The target is a DtxR family transcriptional regulator from a Thermococci archaeon.

Target sequence: MPVTHRLEDYLKAIFLLTLGGRVTRVKEISEALGVSRSTVTSALRTLSEKGLVKHEHYGYVELTPRGAELARALYERNKLLHVFLREILGVNEEVAERDACSMEHHLSAETLEKIKELVVEAMRKDNRRLSDLGPGEEGKVLRIVGHPIIKKKLLGMGITPGVKIRVERVAPLGDPIEVKAGGTLLSLRKEEADCIWVDQ

Starting nanobody, numbered sequentially along the chain: QVQLQESGGGLVQPGGSLRLSCAASGSISSMDVLGWYRQDPGKGRELVALIASFGHILYAGSVKGRFTISRDNAKNTVYLEMSSLKPEDTAVYYCNAVRLEGGGGVENFWGQGTQVTVSS

Computed backbone of the complex, before any changes:
Amino acid sequence: MPVTHRLEDYLKAIFLLTLGGRVTRVKEISEALGVSRSTVTSALRTLSEKGLVKHEHYGYVELTPRGAELARALYERNKLLHVFLREILGVNEEVAERDACSMEHHLSAETLEKIKELVVEAMRKDNRRLSDLGPGEEGKVLRIVGHPIIKKKLLGMGITPGVKIRVERVAPLGDPIEVKAGGTLLSLRKEEADCIWVDQ
Amino acid sequence: QVQLQESGGGLVQPGGSLRLSCAASGSISSMDVLGWYRQDPGKGRELVALIASFGHILYAGSVKGRFTISRDNAKNTVYLEMSSLKPEDTAVYYCNAVRLEGGGGVENFWGQGTQVTVSS
Repeated sequence: MPVTHRLEDYLKAIFLLTLGGRVTRVKEISEALGVSRSTVTSALRTLSEKGLVKHEHYGYVELTPRGAELARALYERNKLLHVFLREILGVNEEVAERDACSMEHHLSAETLEKIKELVVEAMRKDNRRLSDLGPGEEGKVLRIVGHPIIKKKLLGMGITPGVKIRVERVAPLGDPIEVKAGGTLLSLRKEEADCIWVDQ
Repeated sequence: QVQLQESGGGLVQPGGSLRLSCAASGSISSMDVLGWYRQDPGKGRELVALIASFGHILYAGSVKGRFTISRDNAKNTVYLEMSSLKPEDTAVYYCNAVRLEGGGGVENFWGQGTQVTVSS
């Protein structure tokens, strides 16, 4: 069943408002979305006709099982995009939040599946940050994620994807961290090491 | 299993302020929804405020503009700043955390509650 961009926003809002075992009302949906109550009522009529919500005569609104399933999928799409923007592209939190919301209604299923594949691979549980390694531990650099100034510095030092990097010494306070990368001994601040993901 | 513990409740005069804290025994960064609910004796729990993943914040209309929900992931703590308190805000306040599991499951965690009393 096709759902328009605006109807999808209503489903997600109702989903969030009803988690924890609650029902919600037109007033709460109106406030959550910043639209008039009459606009909400019109959208709810359409969603009810599509079998996605139930609108009780005392103003209560809840998702049908089919509606909850679709709303959950829409929410998980937003979550996937947020992770992609934050962890793969390194976009800051405010921009990632905004861009995930802008993107979520406009991507093809093929594009979303490719994004999901990238996120699953990048977020494998055996991947660690360099700052989490102790002396003698090593890994292969997977990616550098963080502020562009730090990223440019690390790249300029020869720390690039594919390079083998080993922690040689960690100062008593955890900073600096001395590493051997590509045969070269380097000293990194903890905040710089926090930006380096490695595959062990 | 995440345990939630509320604190900061108490007796306050109308117009006063309180800050509720909810400390979690585990990471809150993985939670899909964090929220505050309140309950009068003999009634169901009602939403006060929630934070969804990625910063979406929703408030009950009765508290909008007076209450502020926030989170500190480093401290695994959720806050509710309450100002301009009214007798109608008197209730037990509960912290809630929800995590969606793969395969359609839901984990739903509740605290034990903290009493807020606003009396003239």

Every structure and every change in binding described here comes from computation, with nothing measured at the bench.

## Round 1: positions 53 and 102

The binder edits S53F in CDR2 and G102R in CDR3 are predicted to impair binding. Ser53 hydrogen-bonds to target Tyr75 and rests against it, whereas Phe53 lies against target Lys79 and His82. Position 102 has no lasting contact as either glycine or arginine. The cost could lie in the lost hydrogen bond or in a less flexible CDR3. The starting design remains the incumbent, the best design so far and the base for the next edits.

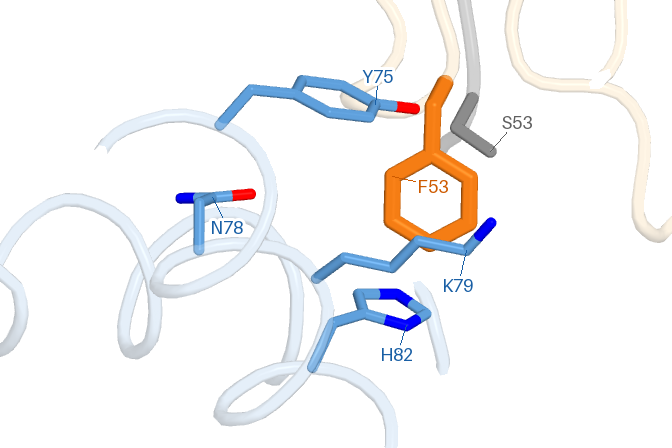
S53F is shown with the old side chain in gray, the new one in orange, and target Tyr75, Asn78, Lys79 and His82 in blue. Only one of the repeated predictions is pictured each time, with dashes for its possible hydrogen bonds; the text goes by what most predictions agree on, which may be fewer bonds.

## Round 2: positions 32 and 58

With D32E in CDR1 and L58P in CDR2, predicted binding is greatly reduced. In the incumbent, Asp32 forms a salt bridge with target Lys79 and both touches and hydrogen-bonds to target Tyr75, while Leu58 meets target Leu17 and Ala32. The variant cannot be placed reliably on the target. Glutamate may be too long for those polar contacts, or proline may distort the backbone.

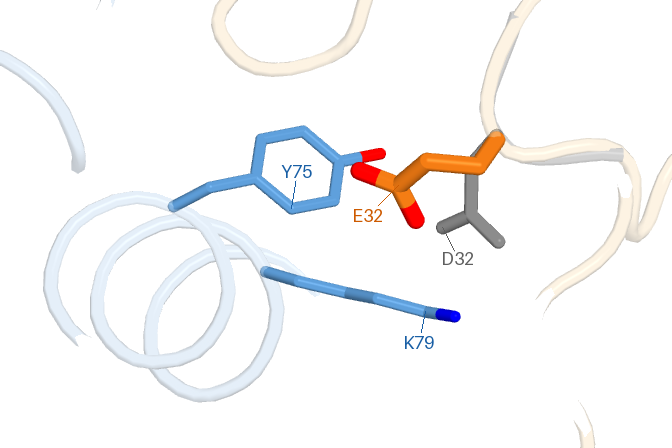
D32E appears with target Tyr75 and Lys79, with the variant superimposed on the incumbent's pose.

## Round 3: positions 33 and 106

The calculation strongly disfavors V33Y in CDR1 paired with V106D in CDR3. Binder Val33 makes a hydrophobic contact with target Leu19, and Val106 only grazes target Arg72. No dependable pose emerges for the variant. Tyrosine could be too bulky for the space beside Leu19, although the new charge at 106 may also matter.

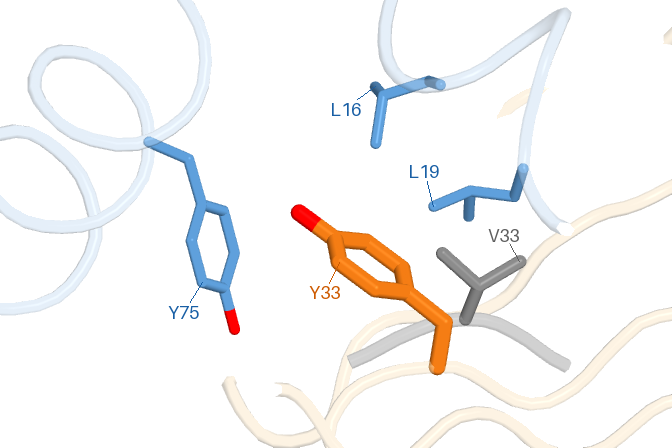
V33Y is drawn with target Leu16, Leu19 and Tyr75.

## Round 4: positions 53 and 56

S53F returns with its CDR2 neighbor H56K, and predicted binding is improved. Phe53 exchanges serine's hydrogen bond to target Tyr75 for packing against target Lys79 and Val83. Lys56, like the histidine before it, only brushes target Glu97, and it also skims target Ala32. Binder Leu58 loses contact with target Leu17.

An aromatic ring plausibly suits valine and the hydrocarbon stem of lysine. Yet S53F was part of a losing pair in round 1, so the accompanying edit evidently matters. Both edits enter the incumbent.

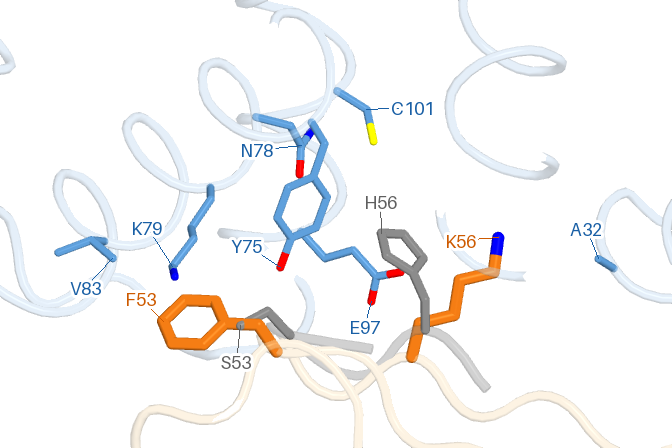
S53F and H56K are shown among target residues including Tyr75, Lys79, Val83 and Glu97.

## Round 5: positions 54 and 100

Combining F54Y in CDR2 with L100F in CDR3 reduces predicted binding. Tyr54 keeps phenylalanine's contact with target His82, adds a backbone hydrogen bond there and reaches target Tyr75. Phe100 touches the same target residues as leucine: Phe15, Leu19, Arg72 and Tyr75. Elsewhere, binder Leu50 and Leu58 gain target Leu16, while binder Val98 loses Leu19. These mostly added contacts do not explain the decline.

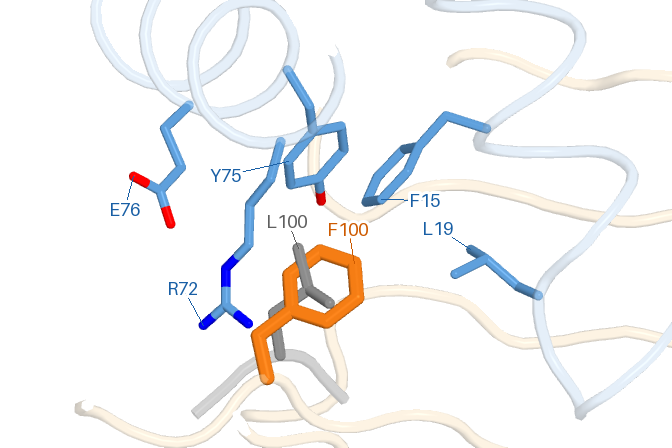
L100F is seen with target Phe15, Leu19, Arg72, Tyr75 and Glu76.

## Round 6: positions 31 and 100

M31F in CDR1, together with L100F, is predicted to impair binding severely. Neither residue at 31 holds a target contact, and Phe100 again keeps leucine's partners. Binder Leu50 and Leu58 again reach target Leu16, but Phe53 parts from target Val83. A ring at 31 might disturb the binder's own loop packing, though the contacts hardly account for so large a drop.

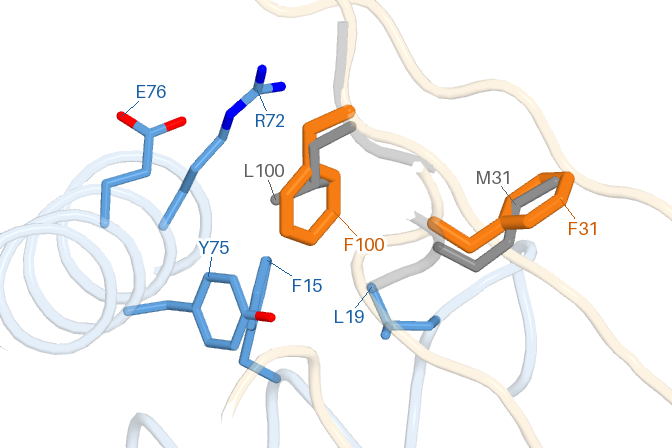
L100F and M31F appear with target residues including Phe15, Leu19, Arg72 and Tyr75.

## Round 7: positions 55 and 101

G55K in CDR2 and E101Y in CDR3 are disfavored by the calculation. Lys55 reaches target Glu93, where glycine had no stable contact. Position 101 keeps its hydrogen bond to target Arg72, which uses the binder's backbone and so can survive a change of side chain. Glycine adopts backbone angles that other residues resist, and losing that freedom may outweigh the new contact.

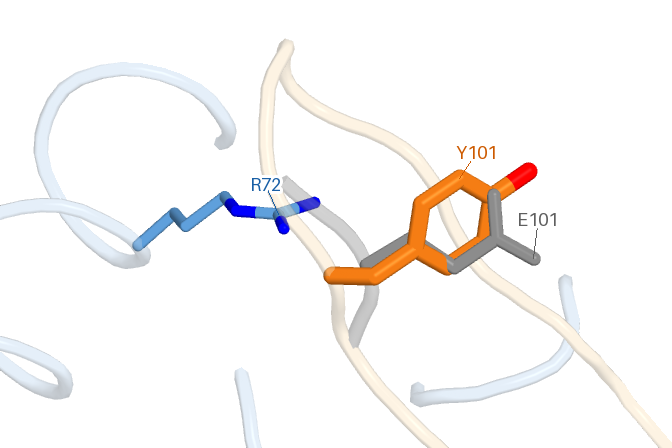
E101Y is shown with target Arg72.

## Round 8: positions 32 and 106

After D32I and V106M, predicted binding is sharply reduced, and the nanobody settles in a different pose. Ile32 merely grazes target Met123, while Met106 lies against target Glu87 and Met123 in place of valine's faint contacts with Gly20 and Arg72. Isoleucine cannot reproduce aspartate's polar bonds to target Tyr75 and Lys79, which may be why the original pose is lost.

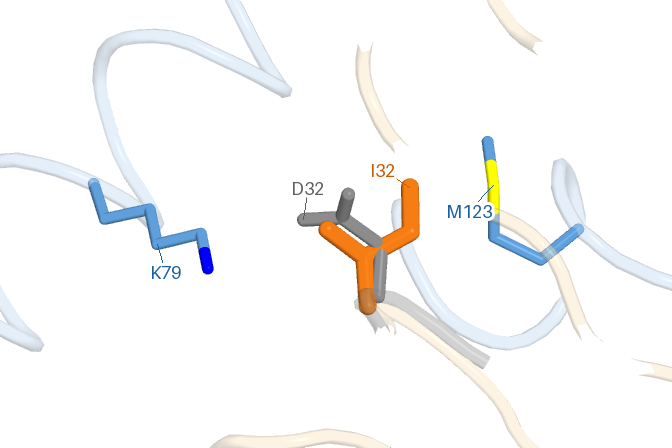
D32I is drawn with target Lys79 and Met123, with the old binder overlaid on the new pose.

## Round 9: positions 54 and 104

F54Y with the CDR3 edit G104M leaves predicted binding essentially unchanged. Tyr54 stays on target His82 and adds Val83. Met104 preserves the backbone hydrogen bond to target Arg72 and lays its side chain against target Glu69 and Arg72. Binder Gly103 also gains a backbone bond to Arg72, but Leu100 loses target Leu19. Gains and losses may cancel, and the incumbent stays.

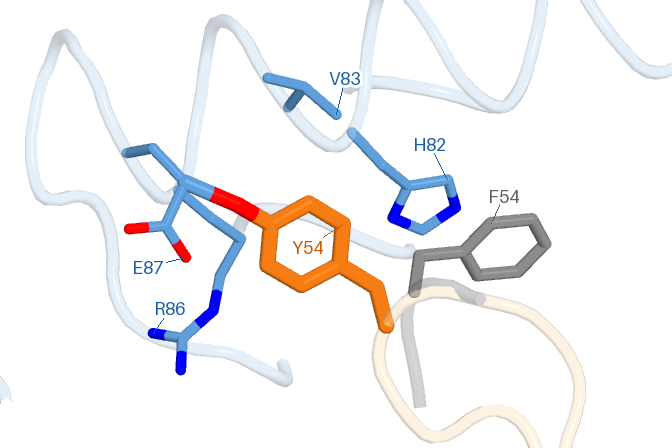
F54Y appears with target His82, Val83, Arg86 and Glu87, with the old binder aligned to the new pose.

## Round 10: positions 53 and 104

The pair F53L and G104L is predicted to impair binding. Leu53 retains target Lys79 but no longer reaches Val83, and Leu104 offers only the backbone bond to target Arg72 that glycine already made. Binder Phe54 picks up Lys79, while Leu100 loses target Leu19. Poorer hydrophobic packing is a possible cause, though neither edit is tested alone.

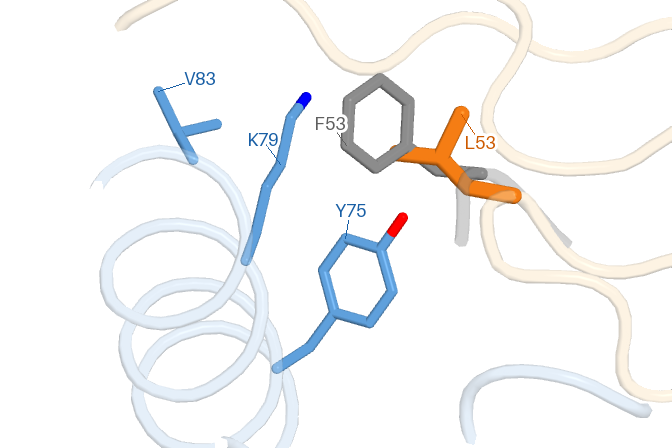
F53L is shown with target Tyr75, Lys79 and Val83.

## Round 11: positions 53 and 101

With F53D and E101G, predicted binding is reduced. Asp53 leaves target Lys79 and Val83 for Leu16, a nonpolar neighbor that offers a carboxylate little. Gly101 keeps the backbone bond to target Arg72. Binder Phe54 gains Lys79, and Lys56 forms a salt bridge with target Glu97. An unpaired charge at 53 or a looser CDR3 may outweigh those gains.

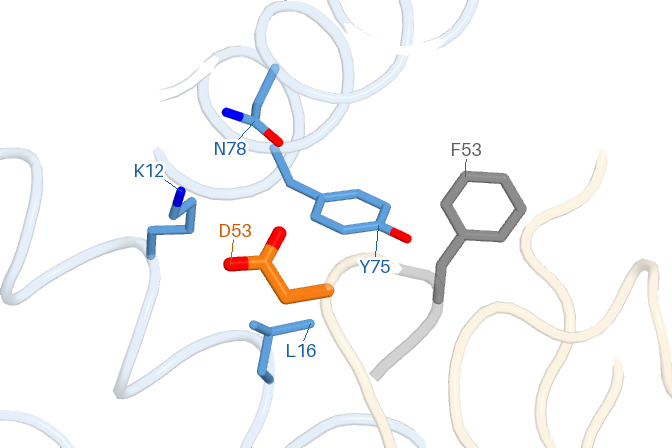
F53D is seen with target Lys12, Leu16, Tyr75 and Asn78, with the old binder overlaid on the new pose.

## Round 12: positions 54 and 58

The calculation disfavors F54Y combined with L58S, and the binder adopts another pose. Position 54 gives up target His82 for glancing contacts with target Glu31 and Lys152. Ser58 has no lasting partner, whereas leucine rested on target Ala32. Since F54Y caused no such relocation in rounds 5 and 9, suspicion falls on the loss of hydrophobic Leu58.

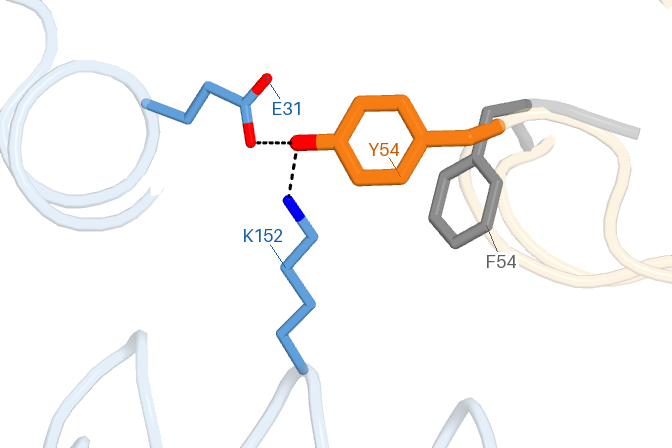
F54Y is drawn with target Glu31 and Lys152, with the old binder superimposed on the new pose.

## Round 13: positions 32 and 104

D32Y and G104S greatly reduce predicted binding. The variant has no trustworthy pose, so only the old contacts can guide us: Asp32 bonds to target Tyr75 and Lys79, and the Gly104 backbone to target Arg72. Tyrosine removes the charge at 32 and adds bulk. Together with rounds 2 and 8, this suggests that a short acidic side chain fits best there.

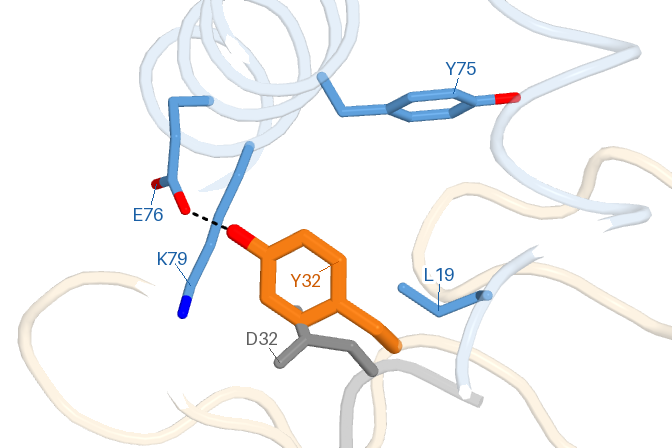
D32Y appears with target Leu19, Tyr75, Glu76 and Lys79.

## Round 14: positions 53 and 54

The adjacent edits F53D and F54Y are predicted to improve binding. Asp53 replaces the ring's packing on target Lys79 and Val83 with a salt bridge to Lys79. Tyr54 extends from target His82 across Tyr75 and Lys79. Binder Lys56 pairs with target Glu97, Leu50 meets target Leu16, and Asn108 hydrogen-bonds to the backbone of target Leu19. Meanwhile, binder Asp32 loses Tyr75 and Leu100 loses Leu19.

Neither edit brought a gain with other partners, so they may cooperate, with aspartate answering the lysine's charge while tyrosine supplies the packing. Both join the incumbent.

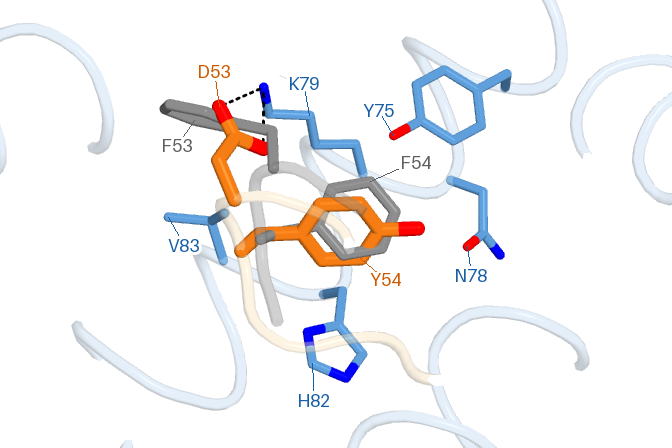
F53D and F54Y are shown with target residues including Tyr75, Lys79 and His82, with the old binder aligned to the new pose.

## Round 15: positions 98 and 100

Two CDR3 edits, V98E and L100M, are strongly disfavored by the calculation, which finds no reliable pose. In the incumbent, Val98 covers target Leu19, and Leu100 sits against target Phe15 and Tyr75. Placing a charge on this nonpolar patch is probably costly, because glutamate would have to shed water there. The more flexible methionine may also contribute.

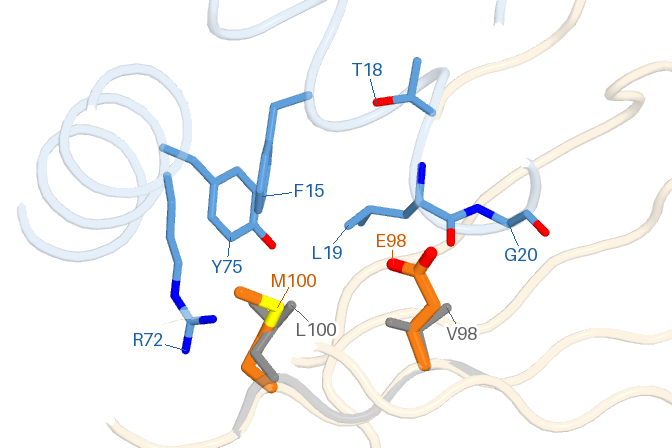
V98E and L100M appear with target residues including Phe15, Leu19 and Tyr75, with the variant overlaid on the incumbent's pose.

## Round 16: positions 55 and 98

With G55K and V98I, predicted binding is greatly reduced. Lys55 presses on target Glu93, which glycine scarcely reached, and Ile98 keeps valine's contact with target Leu19. The pose shifts, however, breaking the salt bridge from binder Asp53 to target Lys79 and separating Tyr54 from target Tyr75 and Leu50 from target Leu16. Binder Asp32 and Leu100 regain Tyr75 and Leu19, respectively. Extra bulk at either edited site may undo the arrangement from round 14.

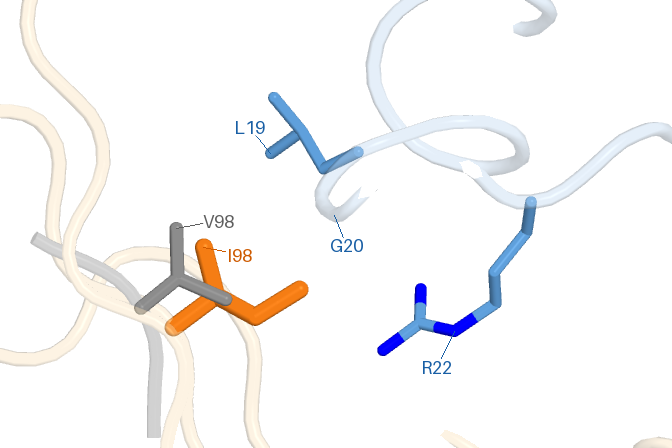
V98I is drawn with target Leu19, Gly20 and Arg22.

## Round 17: positions 100 and 105

L100F and G105A, both in CDR3, are favored by the calculation. Phe100 keeps target Phe15 and Tyr75 and adds Arg72, whose flat guanidinium group can suit an aromatic ring. Ala105 only skims Arg72, and the backbone bonds to it from binder positions 104 and 105 disappear. Binder Asp32 also loses its salt bridge to target Lys79.

Phe100 gained no new partner in rounds 5 and 6, so any benefit may depend on Ala105 or the revised CDR2. The incumbent takes both edits.

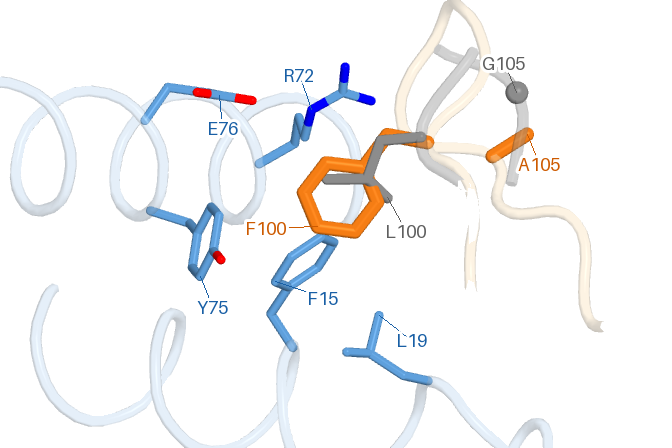
L100F and G105A are seen with target Phe15, Leu19, Arg72, Tyr75 and Glu76.

## Round 18: positions 54 and 100

Y54P with the reversion F100L is predicted to impair binding severely. Pro54 holds only target His82, giving up Tyr75 and Lys79, while Leu100 keeps phenylalanine's partners. As the pose shifts, binder Tyr37 moves from target Gly20 to Arg22 and Leu50 leaves target Leu16, although binder Asp32 recovers its polar bonds. Proline seems the likelier cause, since it removes an aromatic surface and constrains the loop. Neither edit is kept.

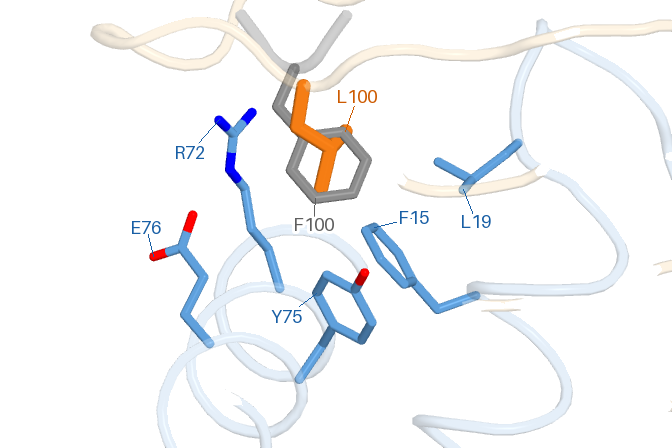
F100L is shown with target Phe15, Leu19, Arg72, Tyr75 and Glu76.

## What the predictions favor

The best design is the incumbent from round 17, with predicted binding greatly improved over the start. It carries S53D, F54Y, H56K, L100F and G105A.

Final sequence: QVQLQESGGGLVQPGGSLRLSCAASGSISSMDVLGWYRQDPGKGRELVALIADYGKILYAGSVKGRFTISRDNAKNTVYLEMSSLKPEDTAVYYCNAVRFEGGGAVENFWGQGTQVTVSS

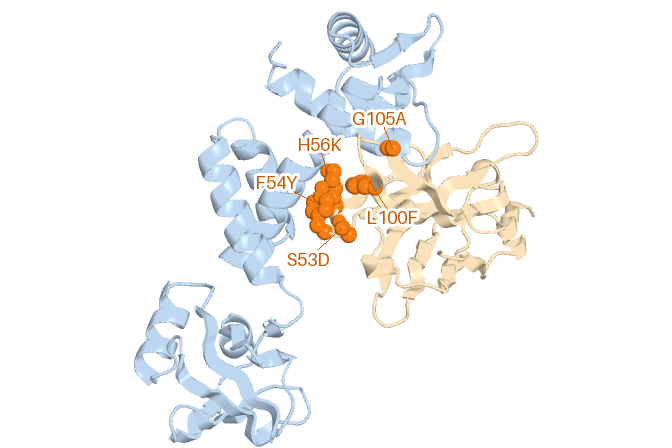
The final complex shows the target in pale blue and the binder in pale orange, with side chains that differ from the start as orange spheres.

In CDR2, the predictions favor complementary charges around an aromatic ring: Asp53 for target Lys79, Lys56 for target Glu97, and Tyr54 across target Tyr75, Lys79 and His82. The target's nonpolar surface calls for hydrophobic binder residues, with Val33 and Val98 on Leu19, Leu50 on Leu16, Leu58 on Leu17, and Phe100 against Phe15, Tyr75 and neighboring Arg72. Hydrogen bonds involving backbone atoms complete the interface, linking binder Tyr37, Gly61, Glu101 and Asn108 to target Gly20, Glu31, Arg72 and Leu19, respectively.

The calculation disfavors designs with bulkier residues at binder positions 31, 33, 55 or 98, a charge at 98, proline at 54, or proline or serine at 58. It also favors keeping Asp32, even though that residue has no firm contact in the final model. Because every edit was tested in a pair, these preferences are inferences, and Asp53, Tyr54 and Phe100 each also appear in losing variants. The predictions favor them in combination: Asp53 beside Tyr54, and Phe100 with Ala105 once that CDR2 is in place.